# Side-chain edits to a minibinder against a putative gamma-glutamylcyclotransferase

The site on this putative gamma-glutamylcyclotransferase from Sordariales mixes aromatic and aliphatic side chains with many acidic ones and a few arginines. A binder must cover nonpolar surface without stranding the neighbouring charges away from water. All structures and binding effects described here were computed, not measured.

Target sequence: MPSDPRPLFIYGALCAMPLLAWTMTGEATKIDQVRPLLRRAVVHGYKRCPLYGRDYPAAVPYANSSVDGYLLTPESTSQRRKLDDFEGEAYKIVQVAVTLDDGDGQSSGNIIEADMYVWDQNIETVDRGGRWDLDIFIEDRLEDRLDLFEGMELVGGGTDD

Starting binder, 78 residues: SKVSRELAKKIIRLIAKVYKRLGVKYGMDELYDLQKEVVEYIEEEGLGEEDADEVIVFFIRKVHPDLDEEEIREILNE

The predicted pose of the binder on its target:
Amino acid sequence: MPSDPRPLFIYGALCAMPLLAWTMTGEATKIDQVRPLLRRAVVHGYKRCPLYGRDYPAAVPYANSSVDGYLLTPESTSQRRKLDDFEGEAYKIVQVAVTLDDGDGQSSGNIIEADMYVWDQNIETVDRGGRWDLDIFIEDRLEDRLDLFEGMELVGGGTDD
Amino acid sequence: SKVSRELAKKIIRLIAKVYKRLGVKYGMDELYDLQKEVVEYIEEEGLGEEDADEVIVFFIRKVHPDLDEEEIREILNE
């Protein structure tokens, strides 16, 4: 039996729900199938930075900083492979401690070990002083991506997801 | 001249076809960026759909200079 897929912390373009749905199911409208797999979370010791000339971000090690995002628990190795295929090889996968953020403001930080995509290319590409904003990505870039990607397939696992 | 949505969709699919056939691993954001560069070049240079294959070859080789032009052309012409 294959082992269960490792959970994944996402913090960038895949946090746009229609894009996440397209990645995991092939259909951008199936948001209700992916939203239950997400829990709000934070990773410390990294910063989400813009990339020069690109509209998606990258996380890099960064003292005294944190990245807000989601802990994603894939239901199958096929779902996990589709997420990895979406991100490609510009990122390496590192294991991180993810602190769950239930929004109550208390010390409710359950900690889960998960995988995270961290920038693995030339650091000069990273705008360490900038901020990348998901809402701006959703407003300005998401629709064009979804239109272009419609009907394309990712190289991934089996057909059961 | 402006590239149609139909041509833009063809371009991204042709790039993906080449990458899959040649075993190049790619992220979808990287693929989107490359498609955008090809489209912008076609528009800036006033080229047409008949020129798209050679523009694709040029930009793929810019990112992957070790790939063989003729292999890329063969895949595009299948």
């Amino acid at each position: 039996m294959p082992s269960d897929p490792r959970p994944l912390f996402i913090y960038g373009a895949l946090c746009a729900m229609p894009l996440l749905a397209w990645t995991m199911t092939g259909e951008a409208t199936k948001i209700d199938q992916v939203r239950p797999l997400l829990r709000r979370a934070v990773v410390h010791g990294y910063k989400r930075c813009p990339l020069y000339g690109r509209d998606y971000p990258a996380a890099v090690p960064y003292a005294n900083s944190s990245v807000d995002g989601y802990l994603l628990t894939p239901e199958s190795t096929s779902q996990r492979r589709k997420l990895d295929d979406f991100e490609g090889e510009a990122y390496k996968i590192v294991q991180v401690a993810v602190t769950l953020d239930d929004g109550d403001g208390q010390s409710s930080g359950n900690i889960i070990e998960a995988d995270m995509y961290v920038w693995d290319q030339n650091i000069e590409t990273v705008d360490r002083g900038g901020r990348w904003d998901l809402d701006i990505f959703i407003e300005d870039r998401l629709e064009d991506r979804l239109d272009l990607f419609e009907g394309m397939e990712l190289v991934g696992g089996g057909t059961d997801d | 001249s402006k590239v149609s949505r139909e041509l833009a969709k063809k371009i991204i699919r042709l790039i993906a076809k080449v990458y899959k056939r040649l075993g190049v691993k790619y992220g979808m954001d990287e693929l989107y960026d490359l498609q955008k560069e090809v489209v912008e070049y076609i528009e800036e240079e006033g080229l047409g759909e008949e020129d798209a294959d050679e523009v694709i070859v040029f930009f793929i080789r810019k990112v992957h200079p070790d790939l063989d032009e003729e292999e890329i052309r063969e895949i595009l012409n299948e």

The starting binder, which faced the target with helices 1 and 2, was the first lead. Below, edited residues belong to the binder and their contact partners to the target.

## 1. Y26R and E30R

Loop residue Y26 grazed D85, G88 and V155, and E30 in helix 2 grazed Y56 and A90. With Y26R and E30R, predicted association was on par with the current lead, which was retained. R30 packed against Y56 and A90 and hydrogen-bonded to the E87 backbone, while R26 stayed peripheral. The added contacts brought no evident net gain.

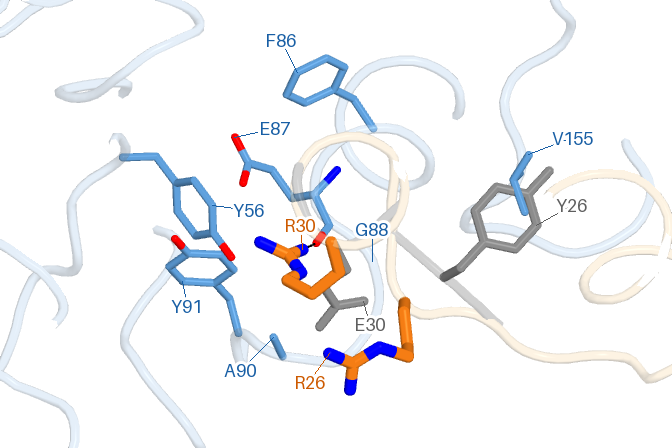
E30R and Y26R near target Y56, E87, G88 and A90, with old side chains gray, new ones orange and target residues blue. Only one of the repeated predictions is pictured each time, with dashes for its possible hydrogen bonds; some don't hold up in repeat predictions, and the text doesn't count them.

## 2. Y26F and L31I

Y26F removed the hydroxyl from the lightly engaged loop tyrosine, and L31I altered a helix 2 residue that brushed M152. The design was predicted to come out far behind the current lead. The binder sat differently, with F26 against W22, F149 and M152 through L154. The more hydrophobic ring may have favored a competing, poorer arrangement.

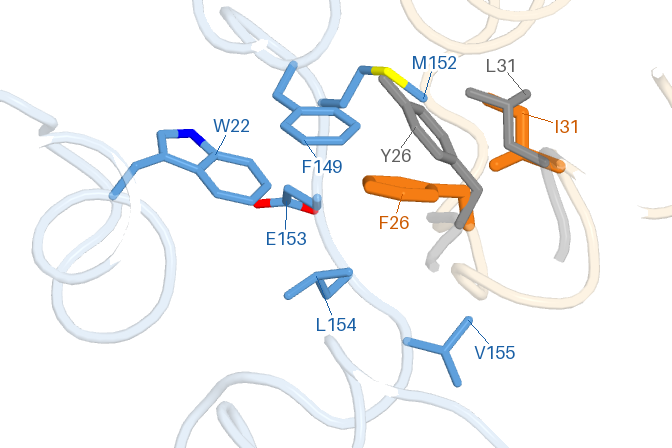
Y26F and L31I near target W22, F149 and M152, with the old binder laid onto the new pose.

## 3. A8G, R13H and D33N

In helix 1, A8 grazed L148, while R13 hydrogen-bonded to the L148 and E150 backbones and lay against M152. D33 in helix 2 hydrogen-bonded to Y56. With A8G, R13H and D33N, predicted affinity sank far below that of the current lead. No reliable placement emerged. Histidine lacks arginine's reach and glycine can destabilize helices, so either may have contributed.

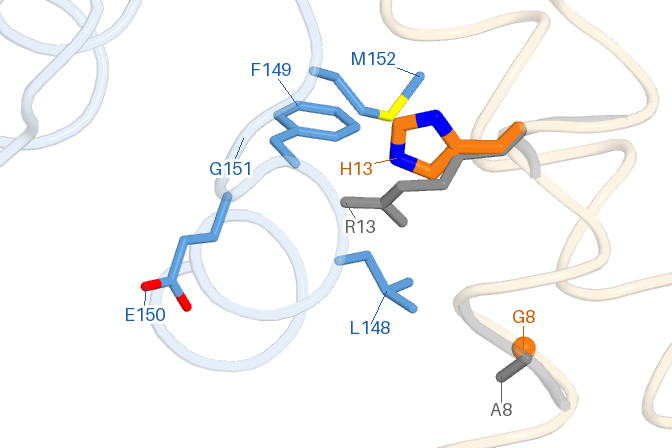
R13H and A8G near target L148, E150 and M152, with the variant laid onto the earlier pose.

## 4. R5F and K25I

R5 in helix 1 formed salt bridges with D144 and D147 and packed against L148, while loop residue K25 rested on E89. Applying R5F and K25I sharply lowered predicted binding. The binder's position became uncertain, plausibly because both edits removed positive charge facing acidic residues.

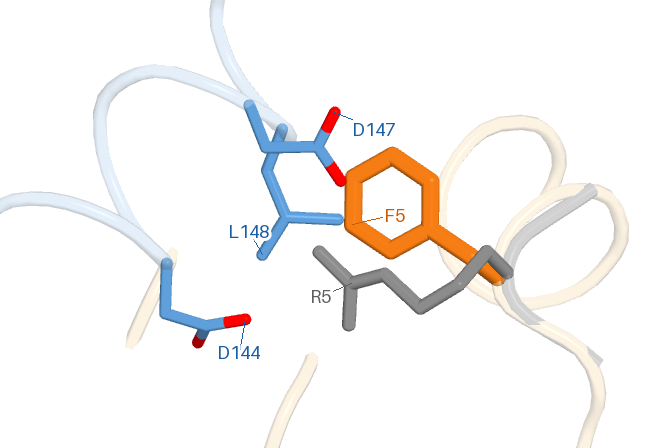
R5F near target D144, D147 and L148, with the variant laid onto the earlier pose.

## 5. A16L and Y32F

A16 in helix 1 brushed M152. Y32 in helix 2 hydrogen-bonded to D144 and packed against it, R145, L148 and F149. With A16L and Y32F, modelled association was strongly disfavored relative to the current lead. F32 lost D144 but kept the other packing, and L16 gained nothing. The hydroxyl may suit this charged edge, although the edits were not separated.

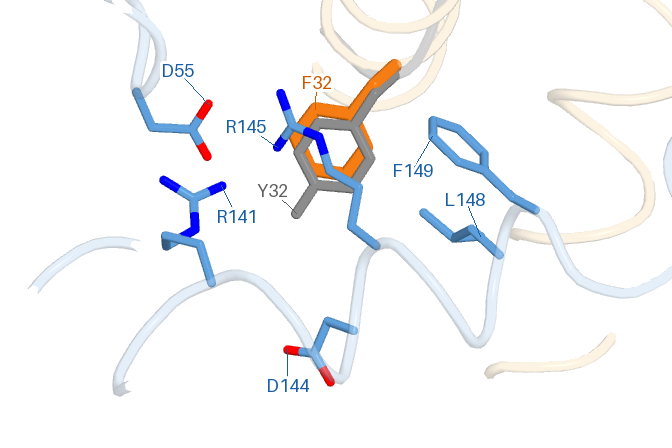
Y32F near target D144, R145, L148 and F149.

## 6. R13K and D29A

R13K altered the arginine that bound the target backbone. D29A shortened a helix 2 residue that touched Y56 and F86 and paired with R145, close to the like-charged E87. The design was expected to finish well behind the current lead. K13 retained only M152 and A29 only Y56, suggesting that lost polar contacts outweighed any relief of repulsion.

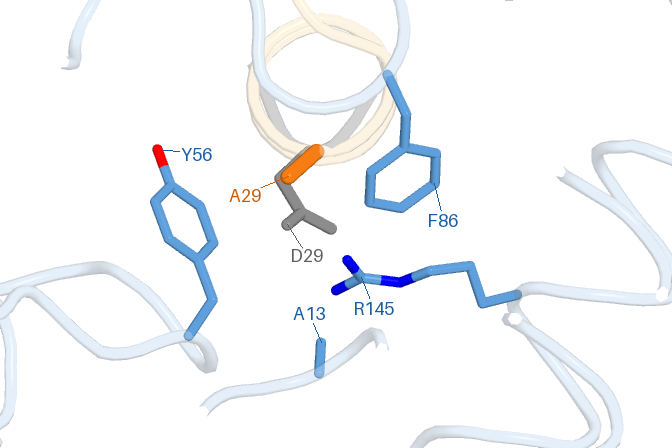
D29A near target Y56, F86 and R145.

## 7. R5M, K20R and Y32F

R5M and Y32F altered both binder partners of D144, while K20R changed a helix 1 residue that grazed E153 and V155. Predicted affinity fell far below that of the current lead. No dependable binding geometry was found, perhaps because neither M5 nor F32 could satisfy the aspartate.

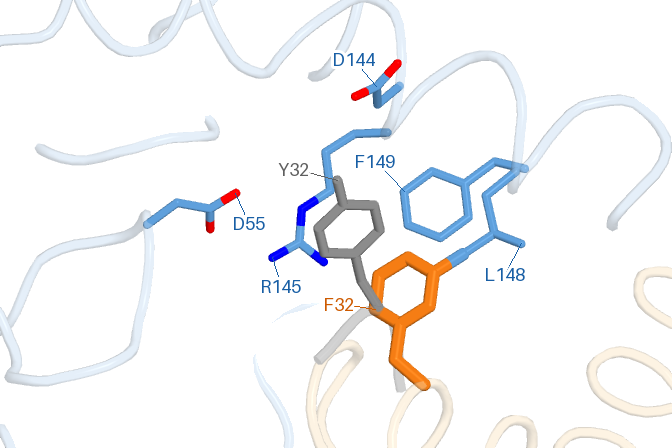
Y32F near target D144, R145, L148 and F149.

## 8. R5M, K25S and Y32N

R5M and Y32N again changed the partners of D144, and K25S shortened the lysine resting on E89. Predicted binding dropped steeply. The binder shifted, M5 made no lasting contact, and S25 only brushed V155. N32 reached Y56 and R145 but left L148 and F149, suggesting that a small polar group could not replace the ring.

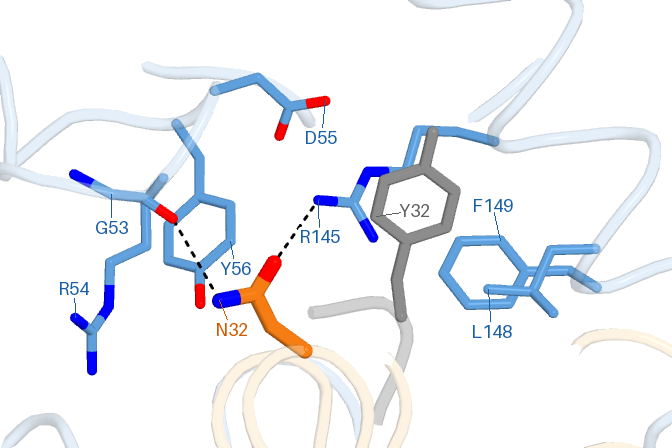
Y32N near target Y56, R145, L148 and F149.

## 9. A8F and K25M

A8F enlarged a residue at the fringe of L148, and K25M removed the charge beside E89. Predicted association was disfavored relative to the current lead. F8 still only grazed L148 and M25 still lay on E89. Packing did not explain the decline, though lost electrostatic attraction might.

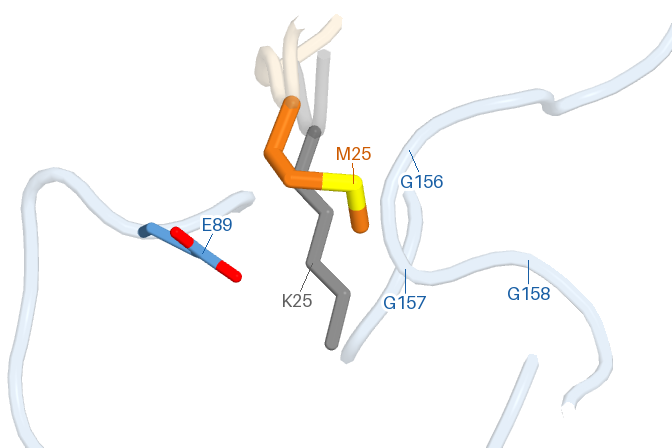
K25M near target E89 and G156 through G158.

## 10. M28L and D29N

M28 in helix 2 packed against W22, F86, F149 and L154, and its neighbour D29 paired with R145. With M28L and D29N, the design was predicted to trail the current lead. L28 kept the aromatic contacts but exchanged L154 for V155, and N29 reduced the salt bridge to a hydrogen bond. Either a poorer fit of branched leucine or the weaker pairing could be responsible.

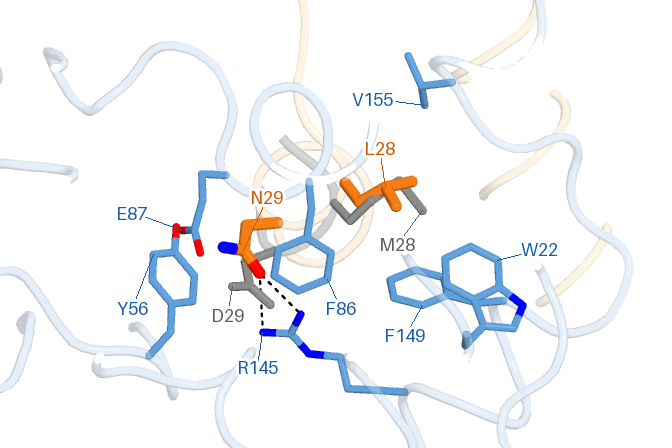
M28L and D29N near target W22, Y56, F86, R145 and F149.

## 11. K20R and D29F

K20 sat at the margin of E153 and V155, while D29 lay against Y56 and F86, near both R145 and E87. With K20R and D29F, predicted affinity rose above that of the current lead, and both edits were carried forward. F29 packed against target A13, L19, Y56, F86, F137, R145 and F149, whereas R20 changed little. Filling this largely nonpolar pocket probably outweighed losing the salt bridge and the hydrogen bond from binder Y32 to D144, although D29F was not tested alone.

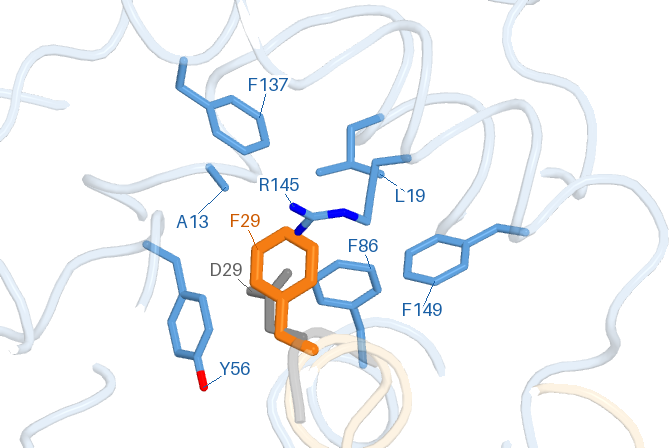
D29F among target A13, L19, Y56, F86, F137, R145 and F149.

## 12. I12F, F29L and D68S

I12 in helix 1 packed against F149 and M152, F29 occupied the pocket, and loop residue D68 had no stable target contact. Applying I12F, F29L and D68S greatly reduced predicted binding. F12 added L148, but L29 lost target A13, L19, F137, R145 and F149. Leucine was probably unable to fill the pocket.

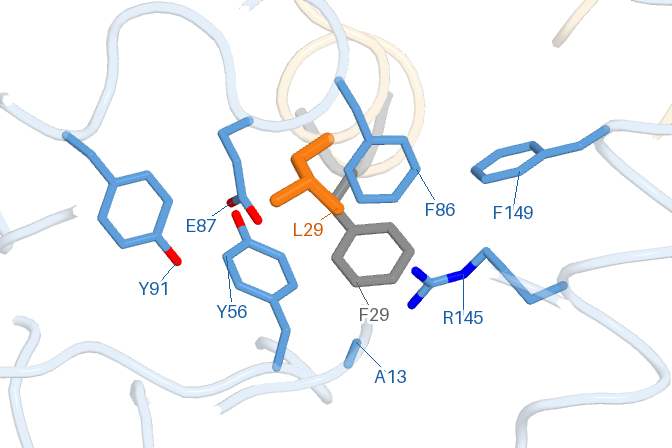
F29L near target A13, Y56, F86, R145 and F149.

## 13. I12L, Y19M and E30Q

I12 lay on F149 and M152, Y19 in helix 1 had no lasting target contact, and E30 now hydrogen-bonded to the E89 and A90 backbones. With I12L, Y19M and E30Q, modelled association was favored over the current lead, and all three edits were kept. L12 extended its packing to L148, Q30 hydrogen-bonded to Y56 and touched A90, and M19 stayed off the interface. Binder D33 also packed against R54. Better helix 1 packing and less negative charge beside an acidic loop were both plausible causes.

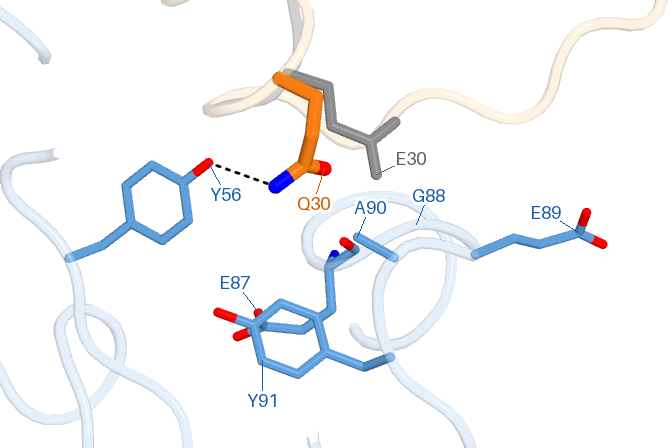
E30Q near target Y56, E87, E89 and A90.

## 14. R5L and D33E

R5 bridged D144 and D147, while D33 formed a salt bridge with R54 and a hydrogen bond with Y56. With R5L and D33E, the design was predicted to land far behind the current lead. L5 only skimmed D147 and L148, and the longer E33 lay near the like-charged D55. Charge pairing apparently suffered at both positions.

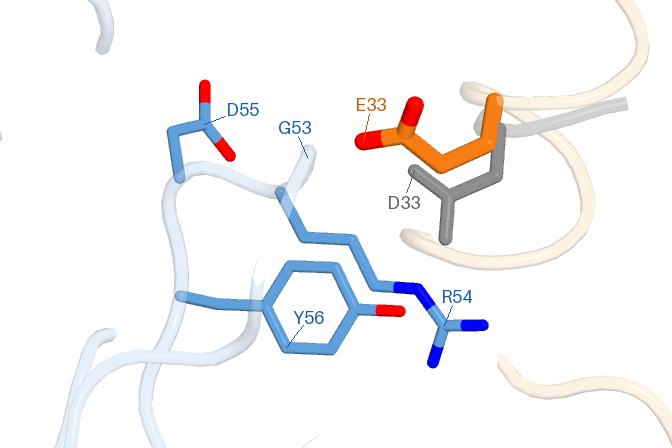
D33E near target R54, D55 and Y56.

## 15. F29M and D33K

F29M replaced the ring in the pocket with a flexible chain, and D33K reversed the charge paired with R54. Expected affinity sank far below that of the current lead. The binder could not be placed with confidence. Looser pocket packing and repulsion from R54 may both have contributed.

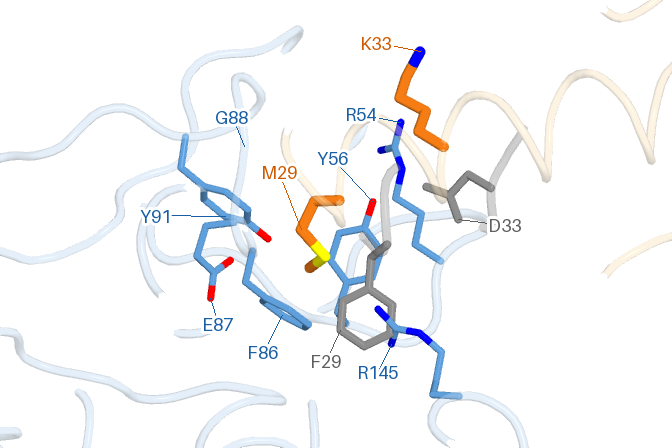
F29M and D33K near target R54, Y56, F86 and R145.

## 16. R5H and F29W

R5H shortened the partner of D144 and D147, and F29W enlarged the ring in the pocket. Predicted binding went down sharply. H5 kept only a hydrogen bond to D147, while W29 retained the pocket contacts except target L19. The lost salt bridges were the likelier cause, leaving tryptophan's own effect unresolved.

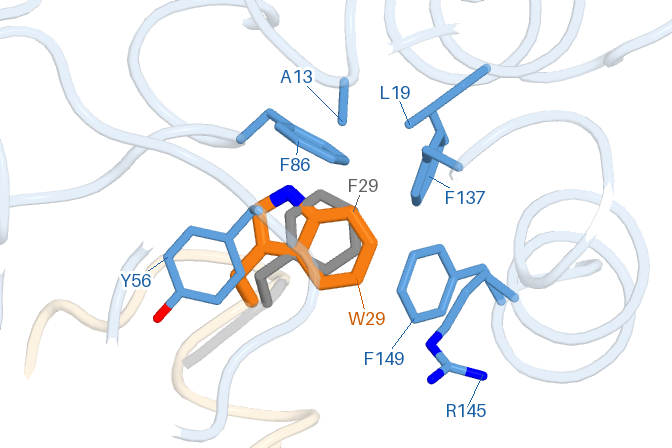
F29W among target A13, L19, Y56, F86, F137 and F149.

## 17. R5H and Q30Y

R5H again replaced the salt-bridging arginine, and Q30Y altered the residue touching Y56 and A90. Predicted association was heavily disfavored relative to the current lead. Neither new side chain held a stable contact, and binder L12 left F149 and M152. Losing the arginine may have loosened helix 1.

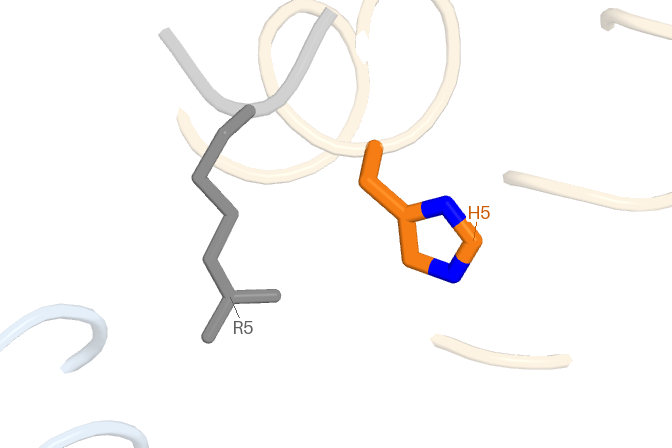
R5H, with the old binder laid onto the new pose and no target residue close enough to be drawn.

## The resulting binder and the site's preferences

Design 13 was the best overall, carrying I12L, Y19M, K20R, D29F and E30Q. Its interface was modelled with confidence, and its predicted binding exceeded that of the starting binder.

Final sequence: SKVSRELAKKILRLIAKVMRRLGVKYGMFQLYDLQKEVVEYIEEEGLGEEDADEVIVFFIRKVHPDLDEEEIREILNE

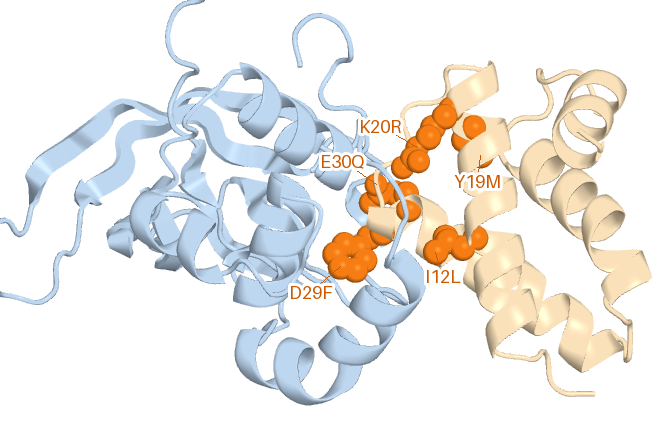
The final complex, with the target pale blue, the binder pale orange and side chains that differ from the start as orange spheres.

The predictions favored a hydrophobic centre on the binder: phenylalanine at 29 in the pocket lined by target Y56, F86, F137 and F149, methionine at 28 against W22 and F86, and leucine at 12 over L148, F149 and M152.

Around that centre, they favored matched polar groups. Binder R5 paired with D144 and D147, K9 with D147, and D33 with R54. R13 and R20 reached the target backbone, K25 lay on E89, Q30 bonded to Y56, and Y32 spanned R145 and L148.

Because edits always came in groups, each preference remains an inference. The predictions argued most consistently against replacing binder R5, since every design that did so fared far worse. They also discouraged nonaromatic side chains at 29, removal of the positive charge at 25, and replacement of R13, Y32 or D33.